Side-chain replacements in a nanobody modelled against a Haloferacaceae DUF7718 protein

The starting design was a nanobody (VHH) of 113 residues, set against the helices and strands of a DUF7718 domain-containing protein from Haloferacaceae. All structures and outcomes described here were computed, and none was tested by experiment.

Target sequence: MRGEDSPRDYDREFTTPLEFRVRRRIGYSHDHGMVTRFVVQLEYRFDDGWREVVRFDHDPEGEQDHDVTVEGVHMDVYRDGEKIRSPEIFPPMPANDALTSAEEHLTQHGERYIKRFEEWHDIRRNR

Starting design: DVQLQASGGGSVQAGGSLRLSCVASQNISSFHSMGWYRQVPGSQRERVALINSDFINYAGSVEGRFTISRDNAKNSIYLQMNNLKPEDSAVYYCRAALLQEYWGQGTQVTVSS

Co-folded model of the target and the binder:
């Protein structure tokens, strides 16, 4: 965060290293057993910090008005630090389901997204 | 290093009940989630129920019939399955998620009509 404002805090945060230079970040807030906001994303380490690879989020109070219960569950895809597309991965669903489905999706497909990201950025896997 | 042992499967007539158990080799309060999944041969595993300290999540097809619970003192989660239907027949697996996902060996549930 090179002088940029940080995202809003979440009640729970989990950062999981997946492999060299790759991590998954999960954050969510909740109220009375209901998820109110979340992020599930893959990140890649560059010399100047971590960059987004793909991102799911639910933030109905945010500027972009991402509400998975109305708009469905979209995966933001990043290249060169910019969101280049945001395909719908799941139809509208409750936020609890969306958080879980996003996490499962990245567990199942994340390696493909990381490989594509590496190809886009001319990154060679060492080892 | 994380081991999960699932048990409690069996055969039952439609309308019957079963209770599945999953015991973890470490303190389950450290996982960000644990849950039950099921698989019929030739299909992908599907989420049945998930629990963490903040919320519970059920598949629509089992809501109202199945209840997930956990017992931190026994490092266990449970799935109480009531009003079983033939469509519930599957191998049931428990899953825990922390740094990565961990799966137990499955336990077969067979529901006869």
């Amino acid at each position: 965060m090179r002088g940029e404002d940080s995202p809003r805090d979440y009640d729970r945060e989990f950062t999981t290293p997946l492999e060299f230079r790759v991590r998954r970040r999960i954050g969510y807030s909740h109220d009375h057993g209901m998820v109110t906001r979340f992020v599930v994303q893959l990140e890649y380490r560059f010399d100047d910090g971590w960059r987004e690879v793909v991102r799911f989020d639910h933030d109905p109070e945010g500027e972009q008005d991402h509400d998975v219960t109305v708009e469905g569950v979209h995966m933001d895809v990043y290249r060169d630090g910019e969101k280049i597309r945001s395909p719908e991965i799941f139809p509208p669903m409750p936020a609890n389901d969306a958080l879980t489905s996003a996490e499962e999706h990245l567990t199942q497909h994340g390696e493909r997204y990381i490989k594509r990201f590496e190809e886009w950025h001319d990154i060679r896997r060492n080892r | 290093d994380v081991q999960l042992q699932a048990s409690g499967g069996g055969s039952v007539q439609a309308g019957g009940s079963l209770r599945l158990s999953c015991v973890a080799s470490q303190n389950i309060s450290s996982f960000h989630s644990m849950g039950w999944y099921r698989q019929v041969p030739g299909s992908q595993r599907e989420r049945v129920a998930l629990i963490n300290s903040d919320f519970i999540n059920y598949a629509g097809s089992v809501e109202g019939r199945f209840t997930i619970s956990r017992d931190n003192a026994k490092n266990s989660i449970y799935l109480q399955m009531n009003n079983l239907k033939p469509e519930d027949s599957a191998v049931y697996y428990c899953r825990a998620a922390l740094l990565q996902e961990y799966w137990g060996q499955g336990t077969q549930v067979t529901v006869s009509s």

Residues are numbered sequentially along each chain, without an antibody numbering scheme. The nanobody's framework lay against a target helix, with Tyr37 and Arg47 bonded to the target's Glu104 and Leu50 resting on its Thr100. In CDR2, Asn52 hydrogen-bonded to the target's Tyr28, Asp54 formed a salt bridge with its Arg12, Phe55 sat between strands and helix, and Asn57 bonded to its Asp97 and Thr100. His32 of CDR1 met the target's Phe14. In CDR3, Arg95 paired with the target's Glu103, while Leu99 and Glu101 touched its Thr16 and Thr107, respectively.

Round 1. Replacing leucine 98 with aspartate and leucine 99 with valine gave a binder predicted to be looser than the starting design, which was retained. In CDR3, Leu98 had grazed the target's Thr16 and Arg24, and Leu99 had rested on Thr16. The variant could not be placed reliably, and neither replacement could be blamed alone.

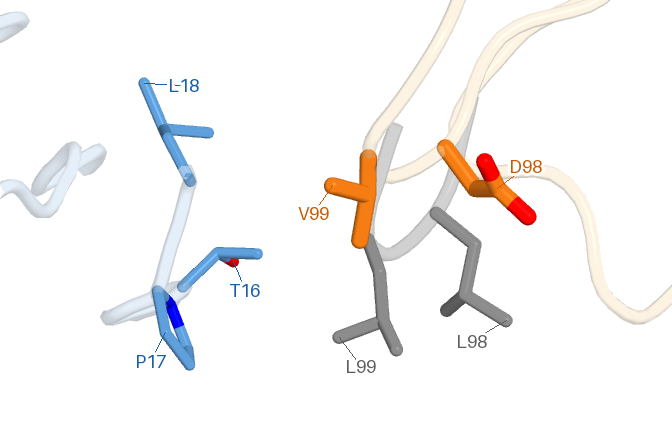
Leucine 98 to aspartate and leucine 99 to valine near the target's Thr16, Pro17 and Leu18, with old side chains gray, new ones orange and target residues blue. Only one of the repeated predictions is pictured each time, with dashes for its possible hydrogen bonds; the text counts only contacts that most of the models share.

Round 2. For histidine 32 to valine with asparagine 52 to leucine, the computed verdict was a greatly improved binder, and both were carried forward. Val32 kept the contact with the target's Phe14. Leu52 exchanged a hydrogen bond to the target's Tyr28 for packing against its Leu99 and Glu103. Nearby, the binder's Ser33 gained a bond to Glu103, although its Asp54 lost hold of the target's His30. Burial of nonpolar surface plausibly helped, but the two contributions were not separated.

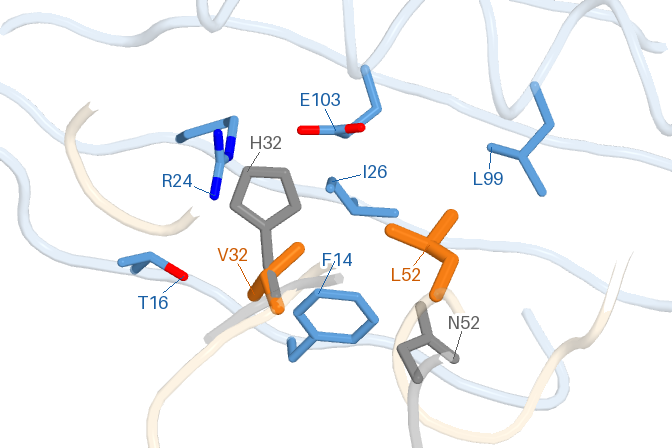
Histidine 32 to valine and asparagine 52 to leucine near the target's Phe14, Leu99 and Glu103, with the old binder laid onto the new pose.

Round 3. The predictions placed leucine 98 to serine level with the best design so far, and leucine stayed. It had packed against the target's Thr16 and bonded through its backbone to Arg24, whereas serine only brushed the target's Arg24 and Thr107. Those CDR3 contacts apparently contributed little.

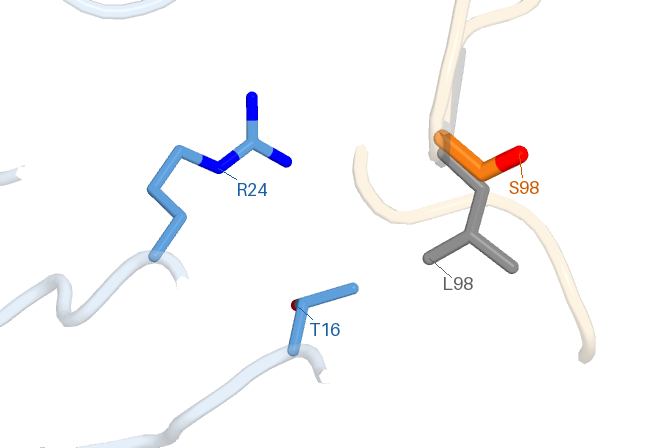
Leucine 98 to serine beside the target's Thr16 and Arg24.

Round 4. With phenylalanine 55 changed to valine, the predicted affinity was far lower, and the replacement was discarded. The ring had spanned the target's Tyr28 and Val35 on the strands and Asn96, Leu99 and Thr100 on the helix. Valine reached only the strand residues, suggesting that a large side chain was needed to bridge the two surfaces.

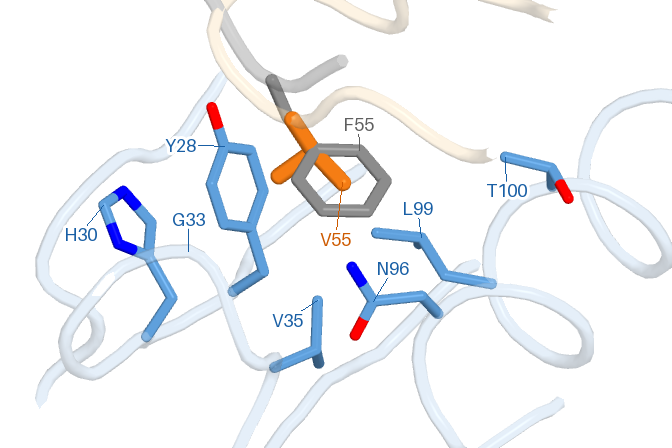
Phenylalanine 55 to valine among the target's Tyr28, Val35, Asn96, Leu99 and Thr100.

Round 5. Leucine 52 to threonine looked like a large step backward in the model and was dropped. Leucine had lain against the target's Leu99 and Glu103, while the variant found no dependable pose. Threonine, being shorter, polar and branched close to the backbone, was probably a poor filler for this space.

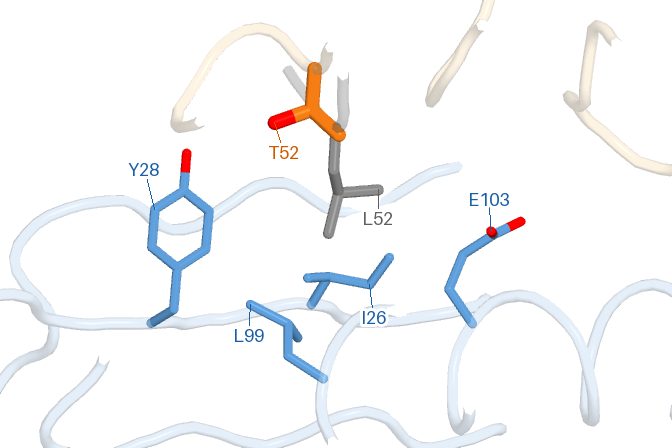
Leucine 52 to threonine near the target's Tyr28, Leu99 and Glu103, with the variant laid onto the earlier pose.

Round 6. Aspartate 54 to tyrosine with phenylalanine 55 to glutamine was predicted to bind far more loosely, and neither was kept. The pair removed both the charge facing the target's Arg12 and the ring lying between its strands and helix. No reliable pose emerged to show what the new side chains did.

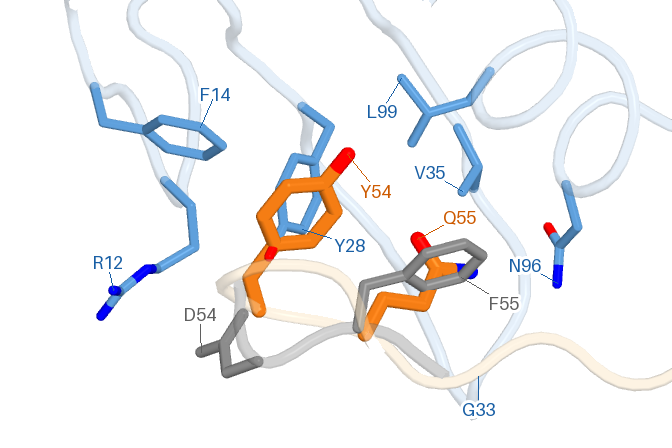
Aspartate 54 to tyrosine and phenylalanine 55 to glutamine near the target's Arg12, Tyr28 and Val35, with the variant laid onto the earlier pose.

Round 7. For aspartate 54 to tyrosine alone, the computed verdict was an impaired binder, so aspartate remained. Tyrosine still packed against the target's Arg12 but made neither the salt bridge to it nor the hydrogen bond to the target's Tyr28. Packing alone seemed unable to compensate. The milder loss than in round 6 implied that glutamine 55 had added its own cost.

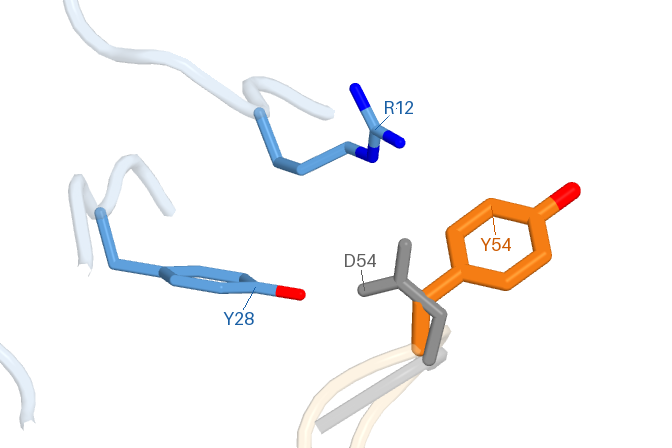
Aspartate 54 to tyrosine beside the target's Arg12 and Tyr28.

Round 8. Aspartate 54 to asparagine with asparagine 57 to aspartate fell far below the best design so far in the predictions and was rejected. Asn54 touched the target's Arg12 but lost the salt bridge and the bond to Tyr28. Asn57 had hydrogen-bonded to the target's Asp97; Asp57 bonded to the target's Asn96 instead and brought a like charge close to Asp97. Both lost attraction and new repulsion may have contributed.

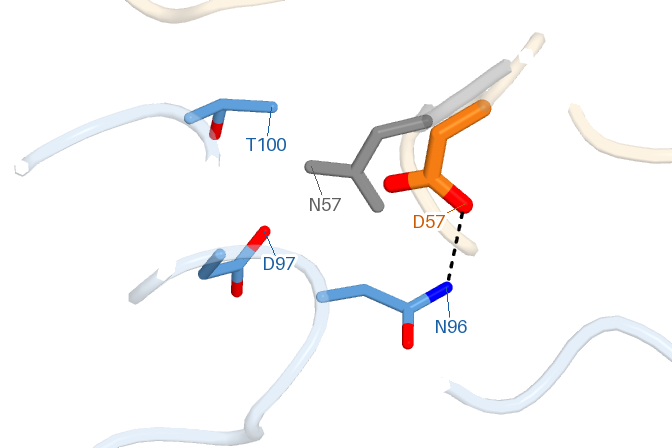
Asparagine 57 to aspartate beside the target's Asn96, Asp97 and Thr100.

Round 9. Serine 53 to aspartate with arginine 95 to tyrosine gave a much lower predicted affinity, and both were abandoned. Ser53 had rested on the target's Phe14, and Arg95 had formed a salt bridge with its Glu103. The variant had no trustworthy pose; a charge beside the aromatic ring or the missing ion pair could each have been responsible.

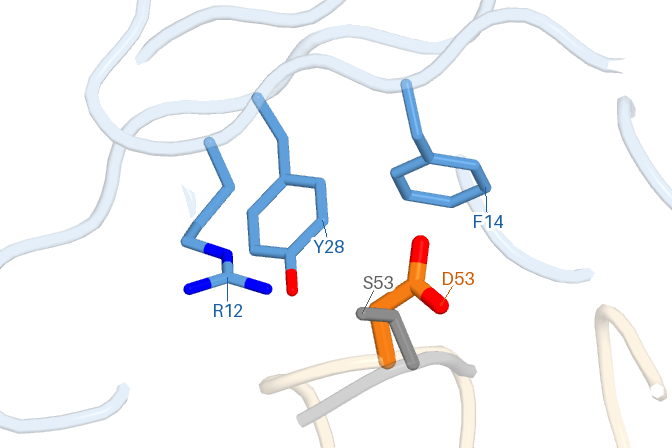
Serine 53 to aspartate near the target's Arg12, Phe14 and Tyr28, with the variant laid onto the earlier pose.

Round 10. Asparagine 57 to aspartate with leucine 98 to asparagine looked like a step backward in the model and was not adopted. Asn98 traded packing on the target's Thr16 for hydrogen bonds to its Arg24 and Thr107. Asp57 again sat near the target's Asp97. Since position 98 had tolerated serine, this repulsion was the likelier cause, although it was not isolated.

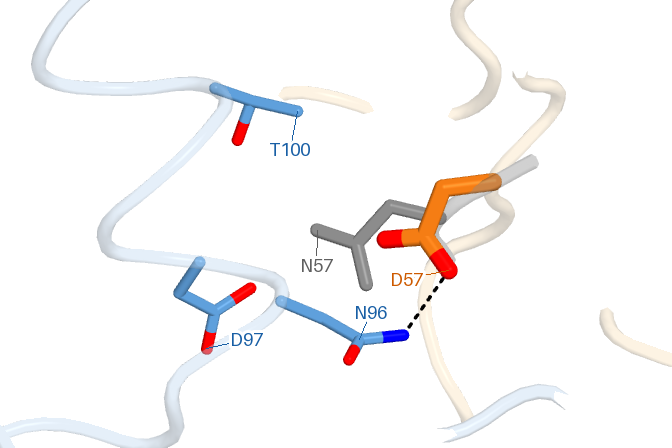
Asparagine 57 to aspartate near the target's Asn96, Asp97 and Thr100.

Round 11. Leucine 99 to glycine was predicted to bind more tightly and was carried forward. In the best design so far, this CDR3 leucine had packed against the target's Leu18, which glycine merely grazed. The binder's Leu52 and Asp54 gained backbone hydrogen bonds to the target's Tyr28, while its Ser33 lost the bond to Glu103. Removing the side chain may have let CDR2 settle more favorably.

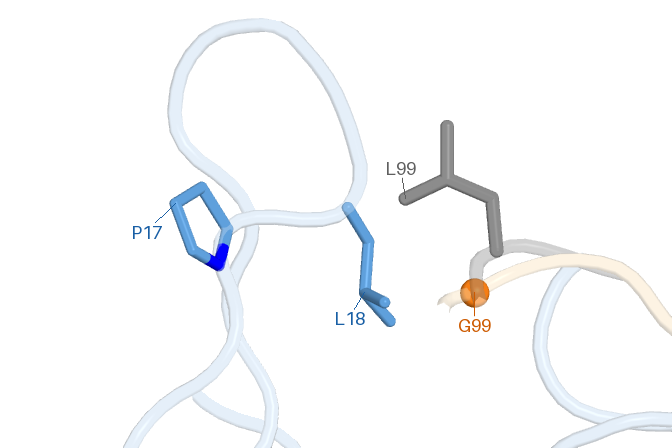
Leucine 99 to glycine beside the target's Pro17 and Leu18.

Round 12. For valine 32 to aspartate with serine 53 to proline, the computed verdict was a severely impaired binder, and the pair was discarded. Both original residues had touched the target's Phe14, and the variant's placement was uncertain. Aspartate may have been costly to bury against that ring, or proline may have distorted CDR2.

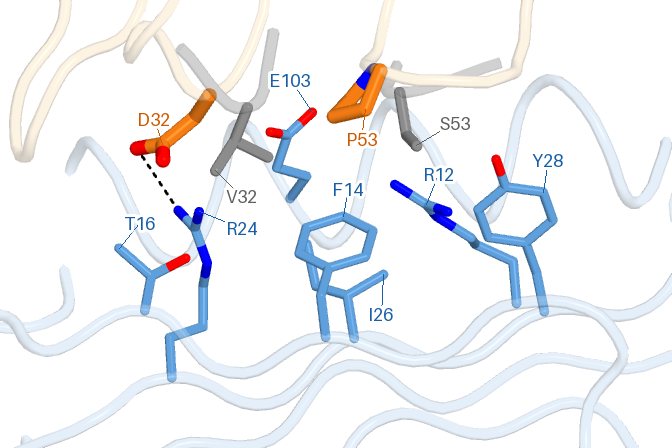
Valine 32 to aspartate and serine 53 to proline near the target's Arg12, Phe14 and Tyr28.

Round 13. The predictions put leucine 50 to aspartate with arginine 95 to leucine far below the best design so far, which stood. The binder lost its nonpolar contact with the target's Thr100 and its partner for the target's Glu103, and no convincing pose remained. Adding a negative charge while removing a positive one probably suited this acidic helix poorly.

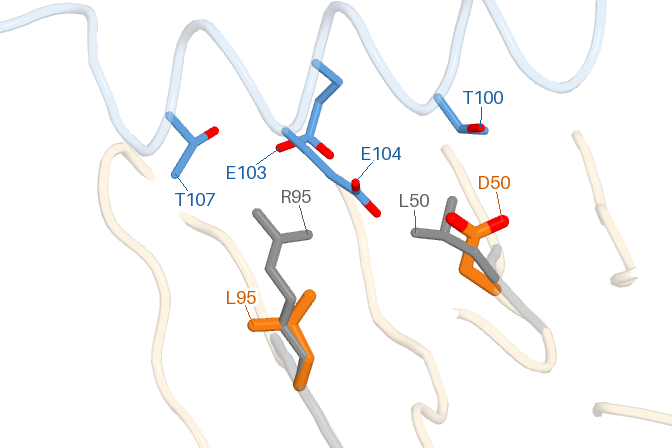
Leucine 50 to aspartate and arginine 95 to leucine near the target's Thr100, Glu103 and Glu104, with the variant laid onto the earlier pose.

Round 14. With leucine 52 to valine and alanine 97 to arginine, the expected affinity was far lower, and neither was retained. Leu52 had packed on the target's Leu99, and Ala97 had just reached its Glu103. Without a reliable pose, the cause remained open: valine shared the short, branched shape of threonine in round 5, while arginine added considerable bulk to CDR3.

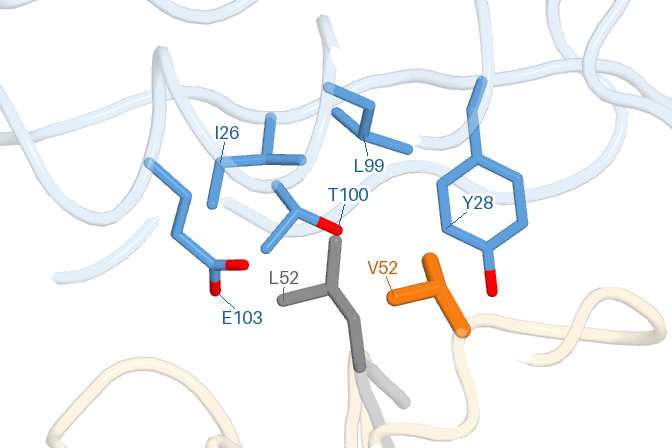
Leucine 52 to valine near the target's Tyr28, Leu99 and Glu103.

Round 15. Serine 53 to glycine looked like an improvement in the model and was adopted. Serine had packed against the target's Phe14, which glycine touched only lightly. The binder's Leu52 now rested on the target's Tyr28 and Glu103 instead of its Leu99, and the binder's Asp54 regained a hydrogen bond to His30. Glycine's small size or backbone freedom may have let its neighbors fit better.

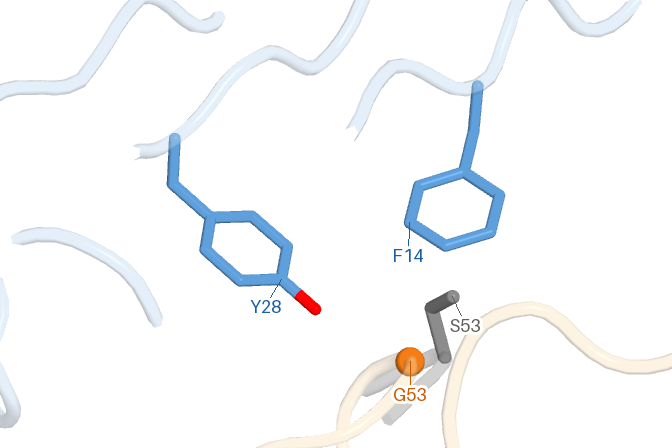
Serine 53 to glycine beside the target's Phe14 and Tyr28.

Round 16. Glutamate 101 to glutamine was predicted to be on par with the best design so far, so glutamate stayed. Glutamine kept the packing against the target's Thr107 but lost the contact and hydrogen bond with its Gln108, while the binder's Ser33 and Asn57 gained bonds elsewhere. The charge at this CDR3 position appeared dispensable.

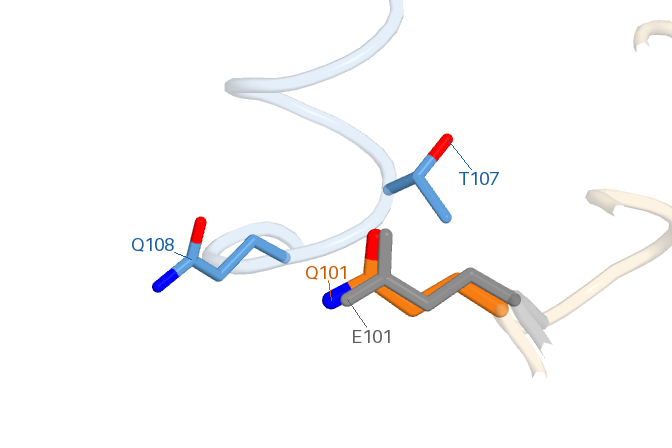
Glutamate 101 to glutamine beside the target's Thr107 and Gln108.

Round 17. For alanine 97 to lysine, the computed verdict was a strongly impaired binder, and alanine was retained. Where alanine had only skimmed the target's Glu103, lysine formed a salt bridge with it and a hydrogen bond to Thr107, but also crowded the target's positively charged Arg24. The binder's Arg47 lost bonds to the target's Asp97 and Ser101. Repulsion and bulk probably outweighed the new bonds, an explanation that also fitted arginine in round 14.

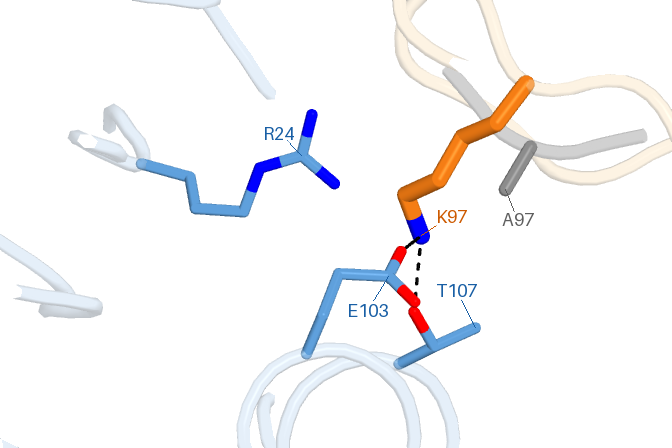
Alanine 97 to lysine among the target's Arg24, Glu103 and Thr107.

Round 18. The predictions placed leucine 50 to valine with glycine 99 to aspartate above the best design so far, and both were kept. Val50 preserved the packing on the target's Thr100, while Asp99, like glycine, only brushed the target's Leu18 and Arg24. The binder's Ser33 gained a bond to Glu103 and its Asn57 gained bonds to Asn96 and Thr100, although its Arg47 lost one to Thr100. The new side chains' own contacts did not explain the gain, and neither could be credited alone.

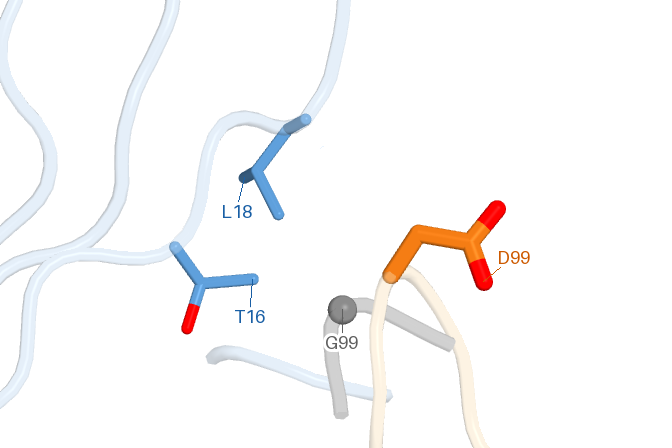
Glycine 99 to aspartate near the target's Thr16 and Leu18.

Round 19. Arginine 95 to serine gave a far lower predicted affinity and was rejected. Arginine had paired with the target's Glu103 and packed on its Glu104, whereas serine made no lasting contact and the binder shifted position. Consistent with rounds 9 and 13, the long cationic side chain seemed to anchor the nanobody on the acidic helix.

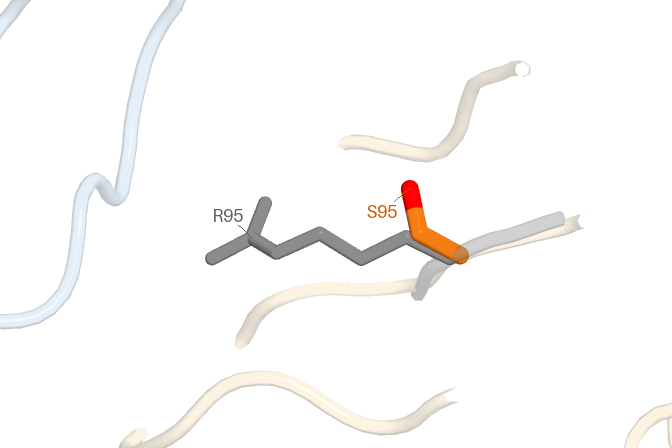
Arginine 95 to serine, with the old binder laid onto the new pose and no target residue close enough to be drawn.

The best design overall was that of round 18, which was predicted to bind far better than the starting design and had a confidently modelled interface. It differed from the start by histidine 32 to valine, leucine 50 to valine, asparagine 52 to leucine, serine 53 to glycine and leucine 99 to aspartate.

Final design: DVQLQASGGGSVQAGGSLRLSCVASQNISSFVSMGWYRQVPGSQRERVAVILGDFINYAGSVEGRFTISRDNAKNSIYLQMNNLKPEDSAVYYCRAALDQEYWGQGTQVTVSS

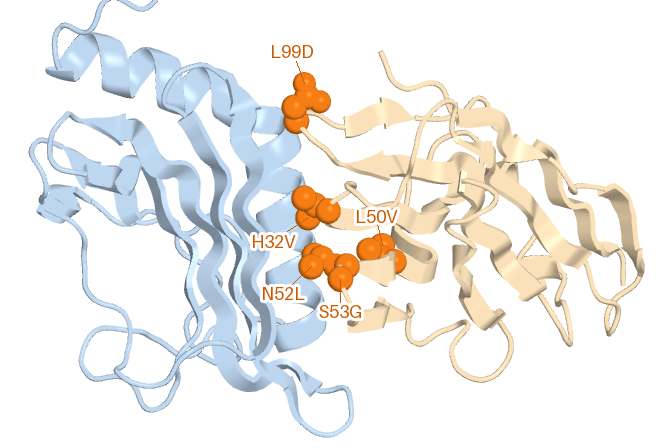
The whole final complex, with the target pale blue, the binder pale orange and side chains that differ from the start as orange spheres.

The predictions favored a binder that gripped the acidic helix while CDR2 fitted between it and the strands. On the binder, this meant arginine at 95 for the target's Glu103, aspartate at 54 for its Arg12, a large aromatic ring at 55, leucine at 52 and glycine at 53. Valine at 32 and 50 and neutral asparagine at 57 accompanied the best results, although none was isolated. The binder's Tyr37 and Arg47 held the target's Glu104 but were never varied. Binder positions 98 and 101 tolerated serine and glutamine, respectively, and position 99 did not need its leucine. The predictions disfavored shortening the binder's side chains at 52 or 55, removing its charges at 54 or 95, placing an acid opposite the target's Asp97, and putting a long cationic side chain at binder position 97, beside the target's Arg24.